User: How does a small protein hold a surface that is greasy in the middle but ringed by polar loops and exposed strand backbone? Too little hydrophobic contact gives it no grip, and too much leaves the polar rim unsatisfied. The target here is a DNA modification methylase from an Actinomycetes bacterium, possibly just one domain of it. Target sequence: MRLRALATTTLAAALLAGTAGCGVLLEPATLQSYSPSDGVNAEVGDVSVRNALLVANSSGDGALVMTFVNSGDALVFVTVELRGARNLSASVAAYPGITKVGIADDNPLVFTNAEVFAGTYAEVYFQYGNFEGALATVPVLDGTEVIYAPYAPNERESN
The binder is an 88-residue minibinder, mostly helical, with a strand near its C-terminal end. Starting binder sequence: QNPSDIPVSDLEVFMEFLKSLEDYIDKEFYEKVKEIFERFKKDKDSIDVDAFIAELRKEVDDKEYLEDVIVMLLAMKQRKPVYFVINQ

The predicted pose of the binder on its target:
């Protein structure tokens, strides 16, 4: 009796989790706020970097998309370095709690002329304070694809 | 409380961030902004950012980076992302 009940419950829970994972019943929610989920995580001090990825345009520019979760009680400025042929960097505010970068953002963080290529990886280094920094190998997504285009940098004018 | 208030501790972090940029902004500009901040900070836990911005506009003669600082302060008031990209 108990063994059959446990097996039935476990199997039913697994099946329900599987069907819930299909997302059929959640289609309205998926239409409301899709964001890329192919990113990588990093940790520096009290700041968790979640789902960090780059979206490249056809000009070699890359927009950085990520979420900071600052579990500390103070604002910090995180240094973000895109390593490569050009050593590009930015300082980015991480407020206590959640800071979304490049998600529903009128002024995204763009590394211009970064020589990033869709379908490759880029090395991004995060550091602040006296903490040891974290190096993340970040996927570079194709900003010409319809699902990534909202995150892509504007194309630069050519001369 | 006042929706234009930012904690003094947040603005101290911002001032340290501005100091880290002194190779890219005029050191005299940074020192003027810091001087005004220290007057506003005196014996307070929070600062009215709109009043601080108004004083910056009144006293800062070097306009080159002034609007950039103001944009950053307004973004901090709304907890929006603030960044400065280097080596572009």
């Amino acid at each position: 009796m108990r063994l059959r009940a446990l097996a039935t419950t476990t199997l039913a829970a697994a099946l329900l989790a599987g069907t819930a994972g299909c997302g059929v019943l959640l289609e309205p929610a998926t239409l409301q706020s899709y964001s890329p989920s192919d990113g990588v995580n990093a940790e520096v001090g009290d700041v968790s970097v979640r789902n960090a990825l780059l979206v490249a345009n056809s000009s070699g520019d890359g927009a950085l998309v990520m979420t900071f979760v600052n579990s500390g009680d103070a604002l910090v400025f995180v240094t973000v370095e895109l390593r490569g042929a050009r050593n590009l960097s930015a300082s980015v505010a991480a407020y206590p709690g959640i800071t979304k970068v490049g998600i529903a953002d009128d002024n995204p963080l763009v590394f211009t002329n970064a020589e990033v290529f869709a379908g490759t990886y880029a090395e991004v280094y995060f550091q602040y304070g006296n903490f040891e920094g974290a190096l993340a190998t970040v996927p570079v997504l194709d900003g010409t694809e319809v699902i990534y285009a909202p995150y892509a940098p504007n194309e630069r004018e050519s001369n | 409380q006042n929706p234009s208030d930012i904690p003094v501790s947040d603005l101290e972090v911002f001032m340290e961030f501005l100091k880290s940029l002194e190779d890219y902004i005029d050191k005299e500009f940074y020192e003027k902004v810091k001087e005004i901040f220290e007057r506003f900070k005196k014996d307070k836990d929070s600062i009215d950012v709109d009043a601080f911005i108004a004083e910056l506009r009144k006293e800062v003669d070097d306009k080159e980076y002034l609007e950039d600082v103001i944009v950053m302060l307004l973004a901090m008031k709304q907890r929006k992302p603030v960044y400065f990209v280097i080596n572009q």

Advisor: One caution first: the structures are computed models, and each change in binding is a prediction model's score for that variant's interface, not a measurement. In the starting model, the binder's first helix lies against target residues Leu75 and Phe77. Its C-terminal strand, residues 83 to 86, pairs with the target strand running from Leu88 to Ala93. The loop before that strand sits near the target's Tyr95.

User: Start on that strand, with Y83I. What does the binder's Tyr83 do before the replacement?

Advisor: Tyr83 packs on target residues Val92, Val101, Asn107, Pro108 and Leu109, and it hydrogen-bonds to Asp105 and to the backbone of Asn107. The round brings a predicted gain, so Ile83 enters the baseline. Ile83 packs on Val92, Asn107 and Leu109 only, and the tyrosine's hydrogen bonds are gone. Nearby, the binder's Val85 also loses its packing on Phe111. A likely reason is that a compact, greasy side chain suits Val92 and Leu109 well enough to outweigh the lost polar contacts.

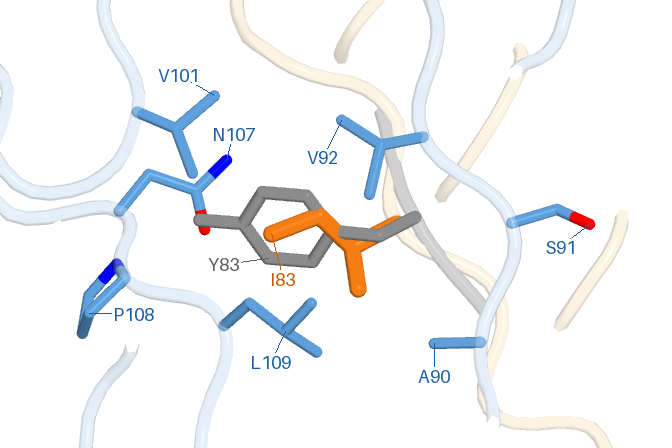
Close-up of Y83I, with the old side chain in gray, the new one in orange and target residues Ala90, Ser91, Val92, Val101, Asn107, Pro108 and Leu109 in blue. Here and below, any dashes link polar atoms that lie close in one sampled model; the description keeps to bonds found in a majority of the models.

User: Next is Q88W, at the binder's last residue. In the Ile83 baseline, what is Gln88 touching?

Advisor: Very little: it only grazes the target's Leu88. The replacement is predicted to be deleterious, and the baseline keeps Gln88. Trp88 makes equally slight contact, with Arg86 and Leu88 of the target. Those contacts don't explain the loss, though a large aromatic may simply find no greasy pocket at this edge.

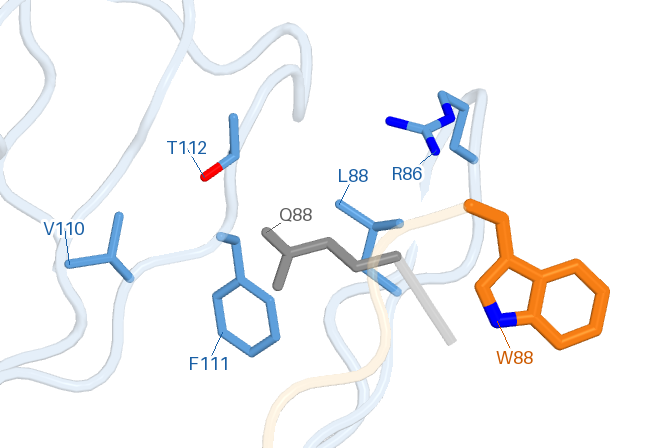
Close-up of Q88W, with target residues Arg86, Leu88, Val110, Phe111 and Thr112.

User: Now the first helix, and F14I. It swaps one hydrophobic residue for another, so what is at stake?

Advisor: The binder's Phe14 packs on the target's Phe77. With isoleucine there, predicted affinity decreases sharply, and the replacement is dropped. The model no longer places Ile14 with any confidence, so there are no new contacts to read. Isoleucine is still greasy but smaller and not aromatic, which suggests that Phe77 needs the broad ring opposite it.

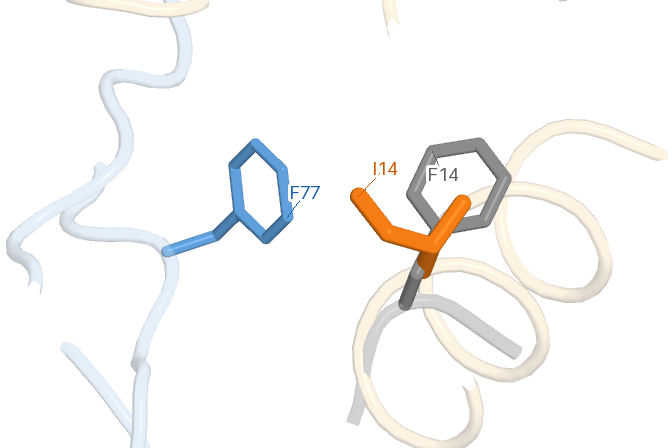
Close-up of F14I, with target residue Phe77.

User: A75K puts a long, charged side chain on the fourth helix. What does Ala75 contribute beforehand?

Advisor: Almost nothing; it just brushes the target's Tyr95. This round gives a predicted gain, and Lys75 joins Ile83 in the baseline. The lysine forms a salt bridge with the target's Asp106 and packs on Asn107. The plausible reading is that a longer, positively charged side chain reaches a polar, acidic patch that alanine leaves unused.

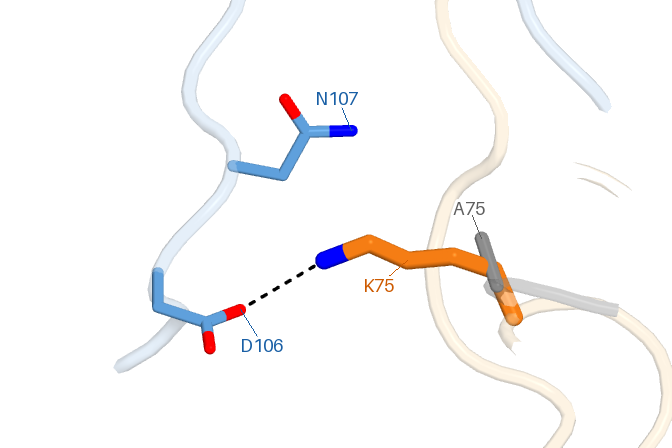
Close-up of A75K, with target residues Asp106 and Asn107.

User: Then K75D tests that reading, since it reverses the charge facing Asp106. Does the salt bridge turn out to matter?

Advisor: Less than one might expect: the replacement is predicted to be neutral, and the baseline stays with Lys75. Asp75 loses the salt bridge and the packing but hydrogen-bonds to the target's Asn107. Elsewhere, the binder's Pro81 gains packing on Val101, Asp106 and Asn107, while Gln88 loses a hydrogen bond to the backbone of Val110. Perhaps a polar partner for Asn107 counts for as much as the charge pairing, though the shifts elsewhere blur the comparison.

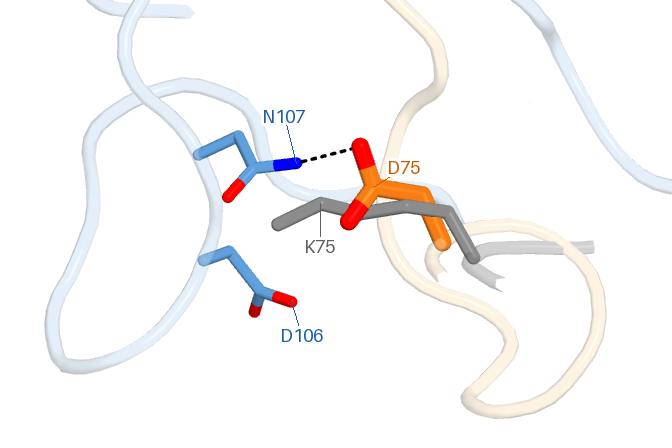
Close-up of K75D, with target residues Asp106 and Asn107.

User: Move to the loop before the strand, with K80G. Lys80 contacts the target through its backbone, hydrogen-bonding to Tyr95. Does glycine keep that?

Advisor: It does, yet the round brings a large predicted loss, and Lys80 stays. Gly80 still makes the backbone hydrogen bond to Tyr95. What disappears lies elsewhere on the binder: Arg79 loses its hydrogen bond to the backbone of Pro96, and Gln88 its packing on Phe111 and Thr112. Glycine is the most flexible residue, so a loosened loop is one possible cause.

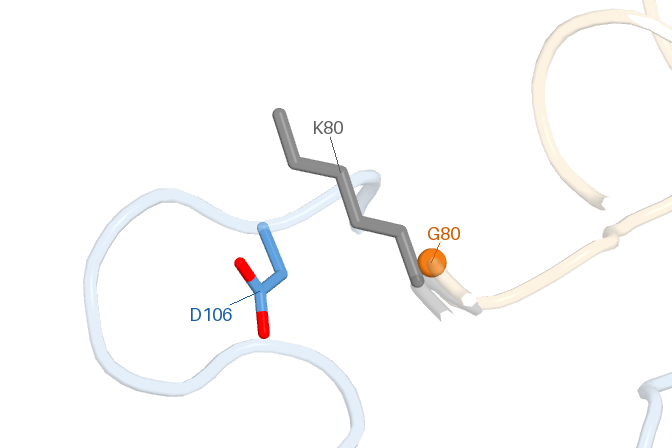
Close-up of K80G, with target residue Asp106.

User: Its neighbor is next: R79L. What does Arg79 hold on to?

Advisor: The binder's Arg79 packs on the target's Tyr95 and hydrogen-bonds to the backbone of Pro96. Replacing it is predicted to be deleterious, so arginine remains. Leu79 still packs on Tyr95, but the hydrogen bond to Pro96 is lost, as are Gln88's hydrogen bond to the backbone of Val110 and its packing on Phe111. Leucine's side chain cannot hydrogen-bond, which probably accounts for part of the loss.

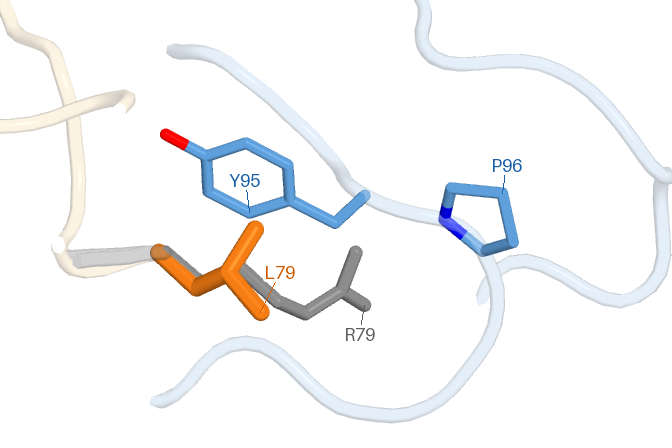
Close-up of R79L, with target residues Tyr95 and Pro96.

User: Back to position 80, this time with K80P. If glycine is too loose, would a rigid residue do better in place of Lys80 and its backbone hydrogen bond to Tyr95?

Advisor: No; predicted affinity again decreases by a wide margin, and the baseline is unchanged. Pro80 only skims Tyr95, without the hydrogen bond. Arg79 loses its bond to the backbone of Pro96, Val85 its packing on Ala90, and Gln88 its bond to the backbone of Val110. Proline probably constrains the loop in a shape that doesn't suit it. Both replacements also remove lysine's charge, so that could contribute too.

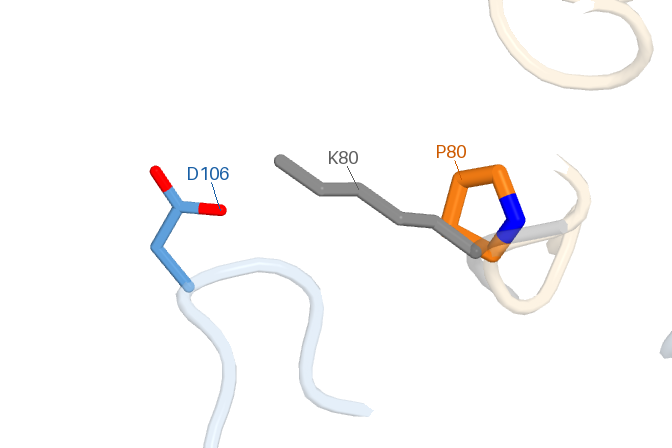
Close-up of K80P, with target residue Asp106.

User: On the strand, F84S trades a large aromatic for a small polar residue. What does Phe84 do for the interface?

Advisor: Its recorded contact is through the backbone, which pairs with the backbone of the target's Ser91. The round gives a predicted loss, and Phe84 is kept. Ser84 preserves that pairing, and the binder's Asn87 even gains a backbone pairing with Ser89. The contacts therefore don't explain the result. Possibly the greasy ring supports the binder's own fold, but that is a guess.

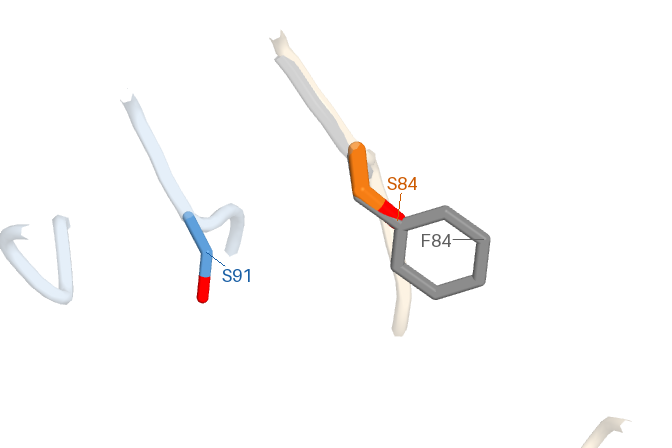
Close-up of F84S, with target residue Ser91.

User: Consider V13R on the first helix. Val13 packs on the target's Leu75 and Phe77. Can arginine replace it there?

Advisor: Not according to the model: the replacement is predicted to be deleterious, and valine stays. Arg13 still packs on Leu75 but no longer on Phe77. A long, charged side chain is likely a poor match for such a greasy patch.

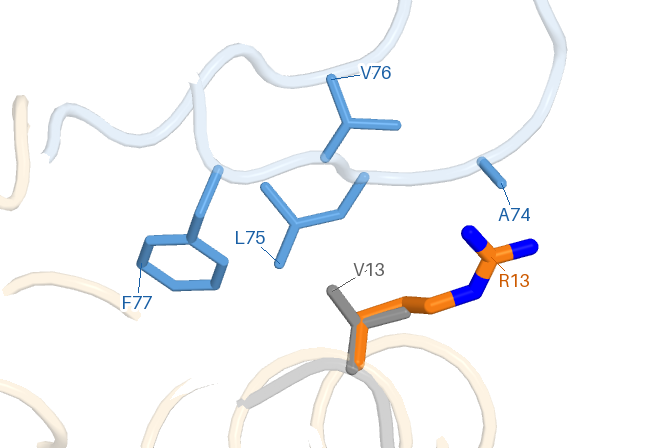
Close-up of V13R, with target residues Ala74, Leu75, Val76 and Phe77.

User: F84N returns to the strand with a different polar side chain. Does the backbone pairing between Phe84 and the target's Ser91 survive, and does that help?

Advisor: The pairing survives, but predicted affinity decreases, so Phe84 remains. Asn84 keeps the link to Ser91, and the binder's Pro81 gains packing on Val101. As with serine, the listed contacts give no cause. Two polar residues failing in the same way does suggest that position 84 prefers a hydrophobic side chain.

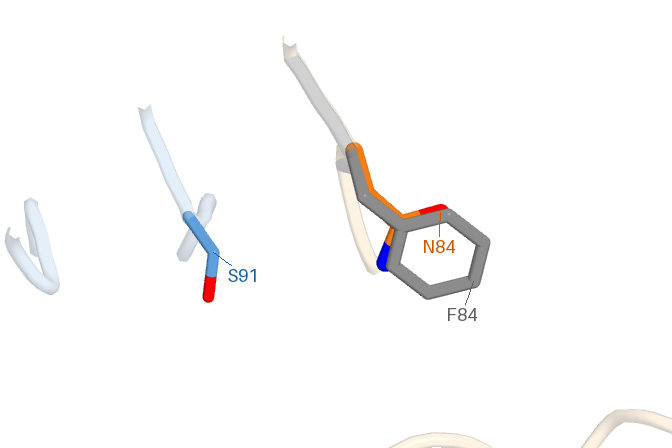
Close-up of F84N, with target residue Ser91.

User: V13A keeps position 13 greasy but trims it. Is Val13's packing on Leu75 and Phe77 retained?

Advisor: Yes, Ala13 packs on both target residues, and still the round brings a predicted loss. Valine stays in the baseline. Pro81 gains packing on Asn107, but Gln88 loses its packing on Phe111 and its hydrogen bonds to the backbones of Val110 and Thr112. Alanine's smaller greasy surface may fill the space less well, though the changes at Gln88 could also play a part.

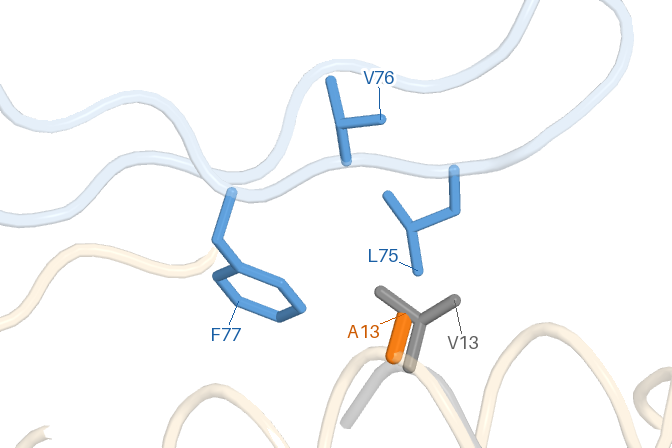
Close-up of V13A, with target residues Leu75, Val76 and Phe77.

User: Q88L revisits the last residue. What does Gln88 touch now that Lys75 is in the baseline?

Advisor: More than before: it hydrogen-bonds to the backbones of the target's Val110 and Thr112 and packs on Phe111 and Thr112. Leucine is predicted to be deleterious here, and glutamine holds its place. Leu88 only grazes Arg86 and Leu88 of the target. The likely reason is that a greasy side chain cannot replace glutamine's hydrogen bonds.

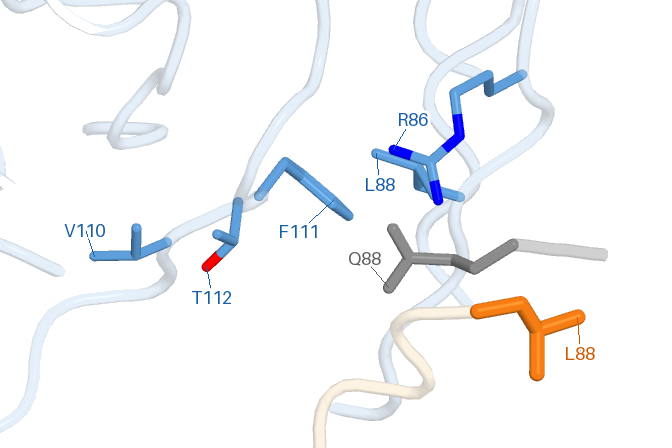
Close-up of Q88L, with target residues Arg86, Leu88, Val110, Phe111 and Thr112.

User: I86L is a subtle change on the strand, where Ile86 pairs backbone to backbone with the target's Ser89. Does the side chain's shape matter?

Advisor: Apparently not much: the replacement is predicted to be neutral, and Ile86 is retained. Leu86 keeps the pairing and adds packing on Ser89 and Ala90. Against that, Val85 loses its packing on Ala90, and Gln88 exchanges contacts with Val110 and Phe111 for a backbone hydrogen bond to Arg86. The two residues are similar in size and greasiness, which fits the even result.

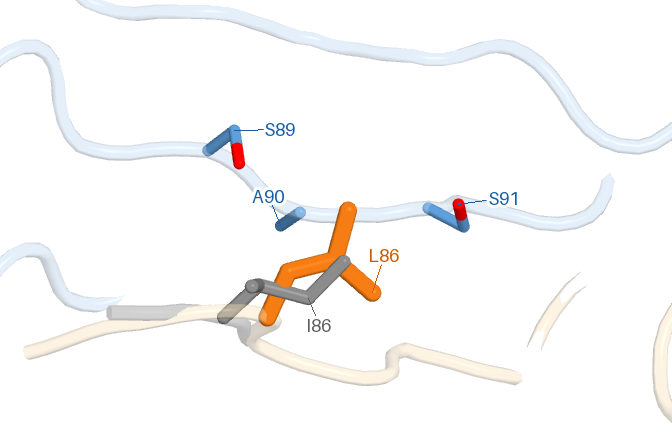
Close-up of I86L, with target residues Ser89, Ala90 and Ser91.

User: V82P places a proline just before the strand. Val82 packs on the target's Phe77 and Ala93 and pairs with Ala93's backbone. Does that survive?

Advisor: All of it survives, and the round gives a predicted gain, so Pro82 joins the baseline. Lys75 also gains a hydrogen bond to Asn107, and Pro81 gains packing on Ala93. Proline is rigid as well as greasy, so it may hold this part of the loop in a shape that already suits the target.

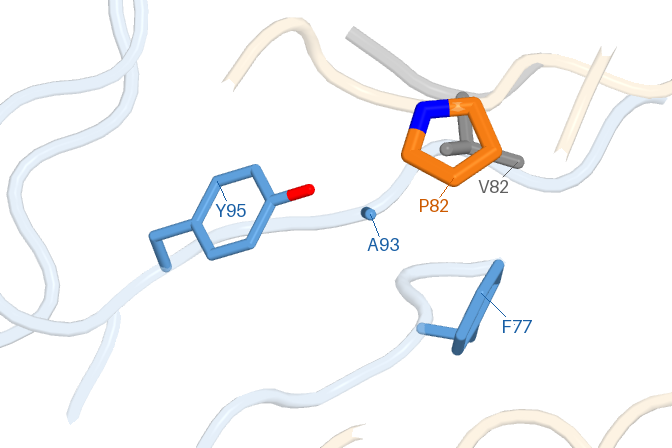
Close-up of V82P, with target residues Phe77, Ala93 and Tyr95.

User: Where does that leave the overall best design?

Advisor: It is the current baseline, carrying Y83I, A75K and V82P, with a large predicted gain over the start and a confidently modelled interface. Final binder sequence: QNPSDIPVSDLEVFMEFLKSLEDYIDKEFYEKVKEIFERFKKDKDSIDVDAFIAELRKEVDDKEYLEDVIVMLLKMKQRKPPIFVINQ

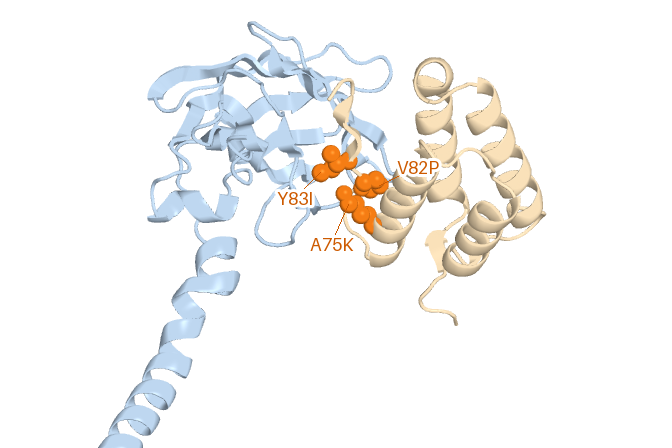
The whole final complex, with the target in pale blue, the binder in pale orange and the side chains that differ from the start as orange spheres.

User: So what does this target want from a binder?

Advisor: The predictions favor a greasy core with a polar rim. On the first helix, Phe14 should stay a large aromatic against the target's Phe77, and Val13 should stay a mid-sized hydrophobic, since both arginine and alanine lose there. On the strand, compact isoleucine is favored over tyrosine at 83 beside Val92 and Leu109. Position 84 favors phenylalanine over small polar residues for reasons the contacts don't show, and 86 accepts isoleucine or leucine while its backbone pairs with Ser89.

Around the rim, polar side chains earn their place. Position 75 favors one that reaches Asn107; lysine beats alanine, but aspartate scores about as well, so a positive charge is not clearly required. Arg79 is worth keeping for Tyr95 and Pro96, and Gln88 for the edge near Thr112, where tryptophan and leucine both fall short.

The loop is the place for most caution. Proline is favored at 82 but strongly disfavored at 80, where glycine does badly too. Rigidity helps only where the backbone already fits, it seems, so avoid disturbing Lys80, and avoid putting charge into the greasy patch around Phe77.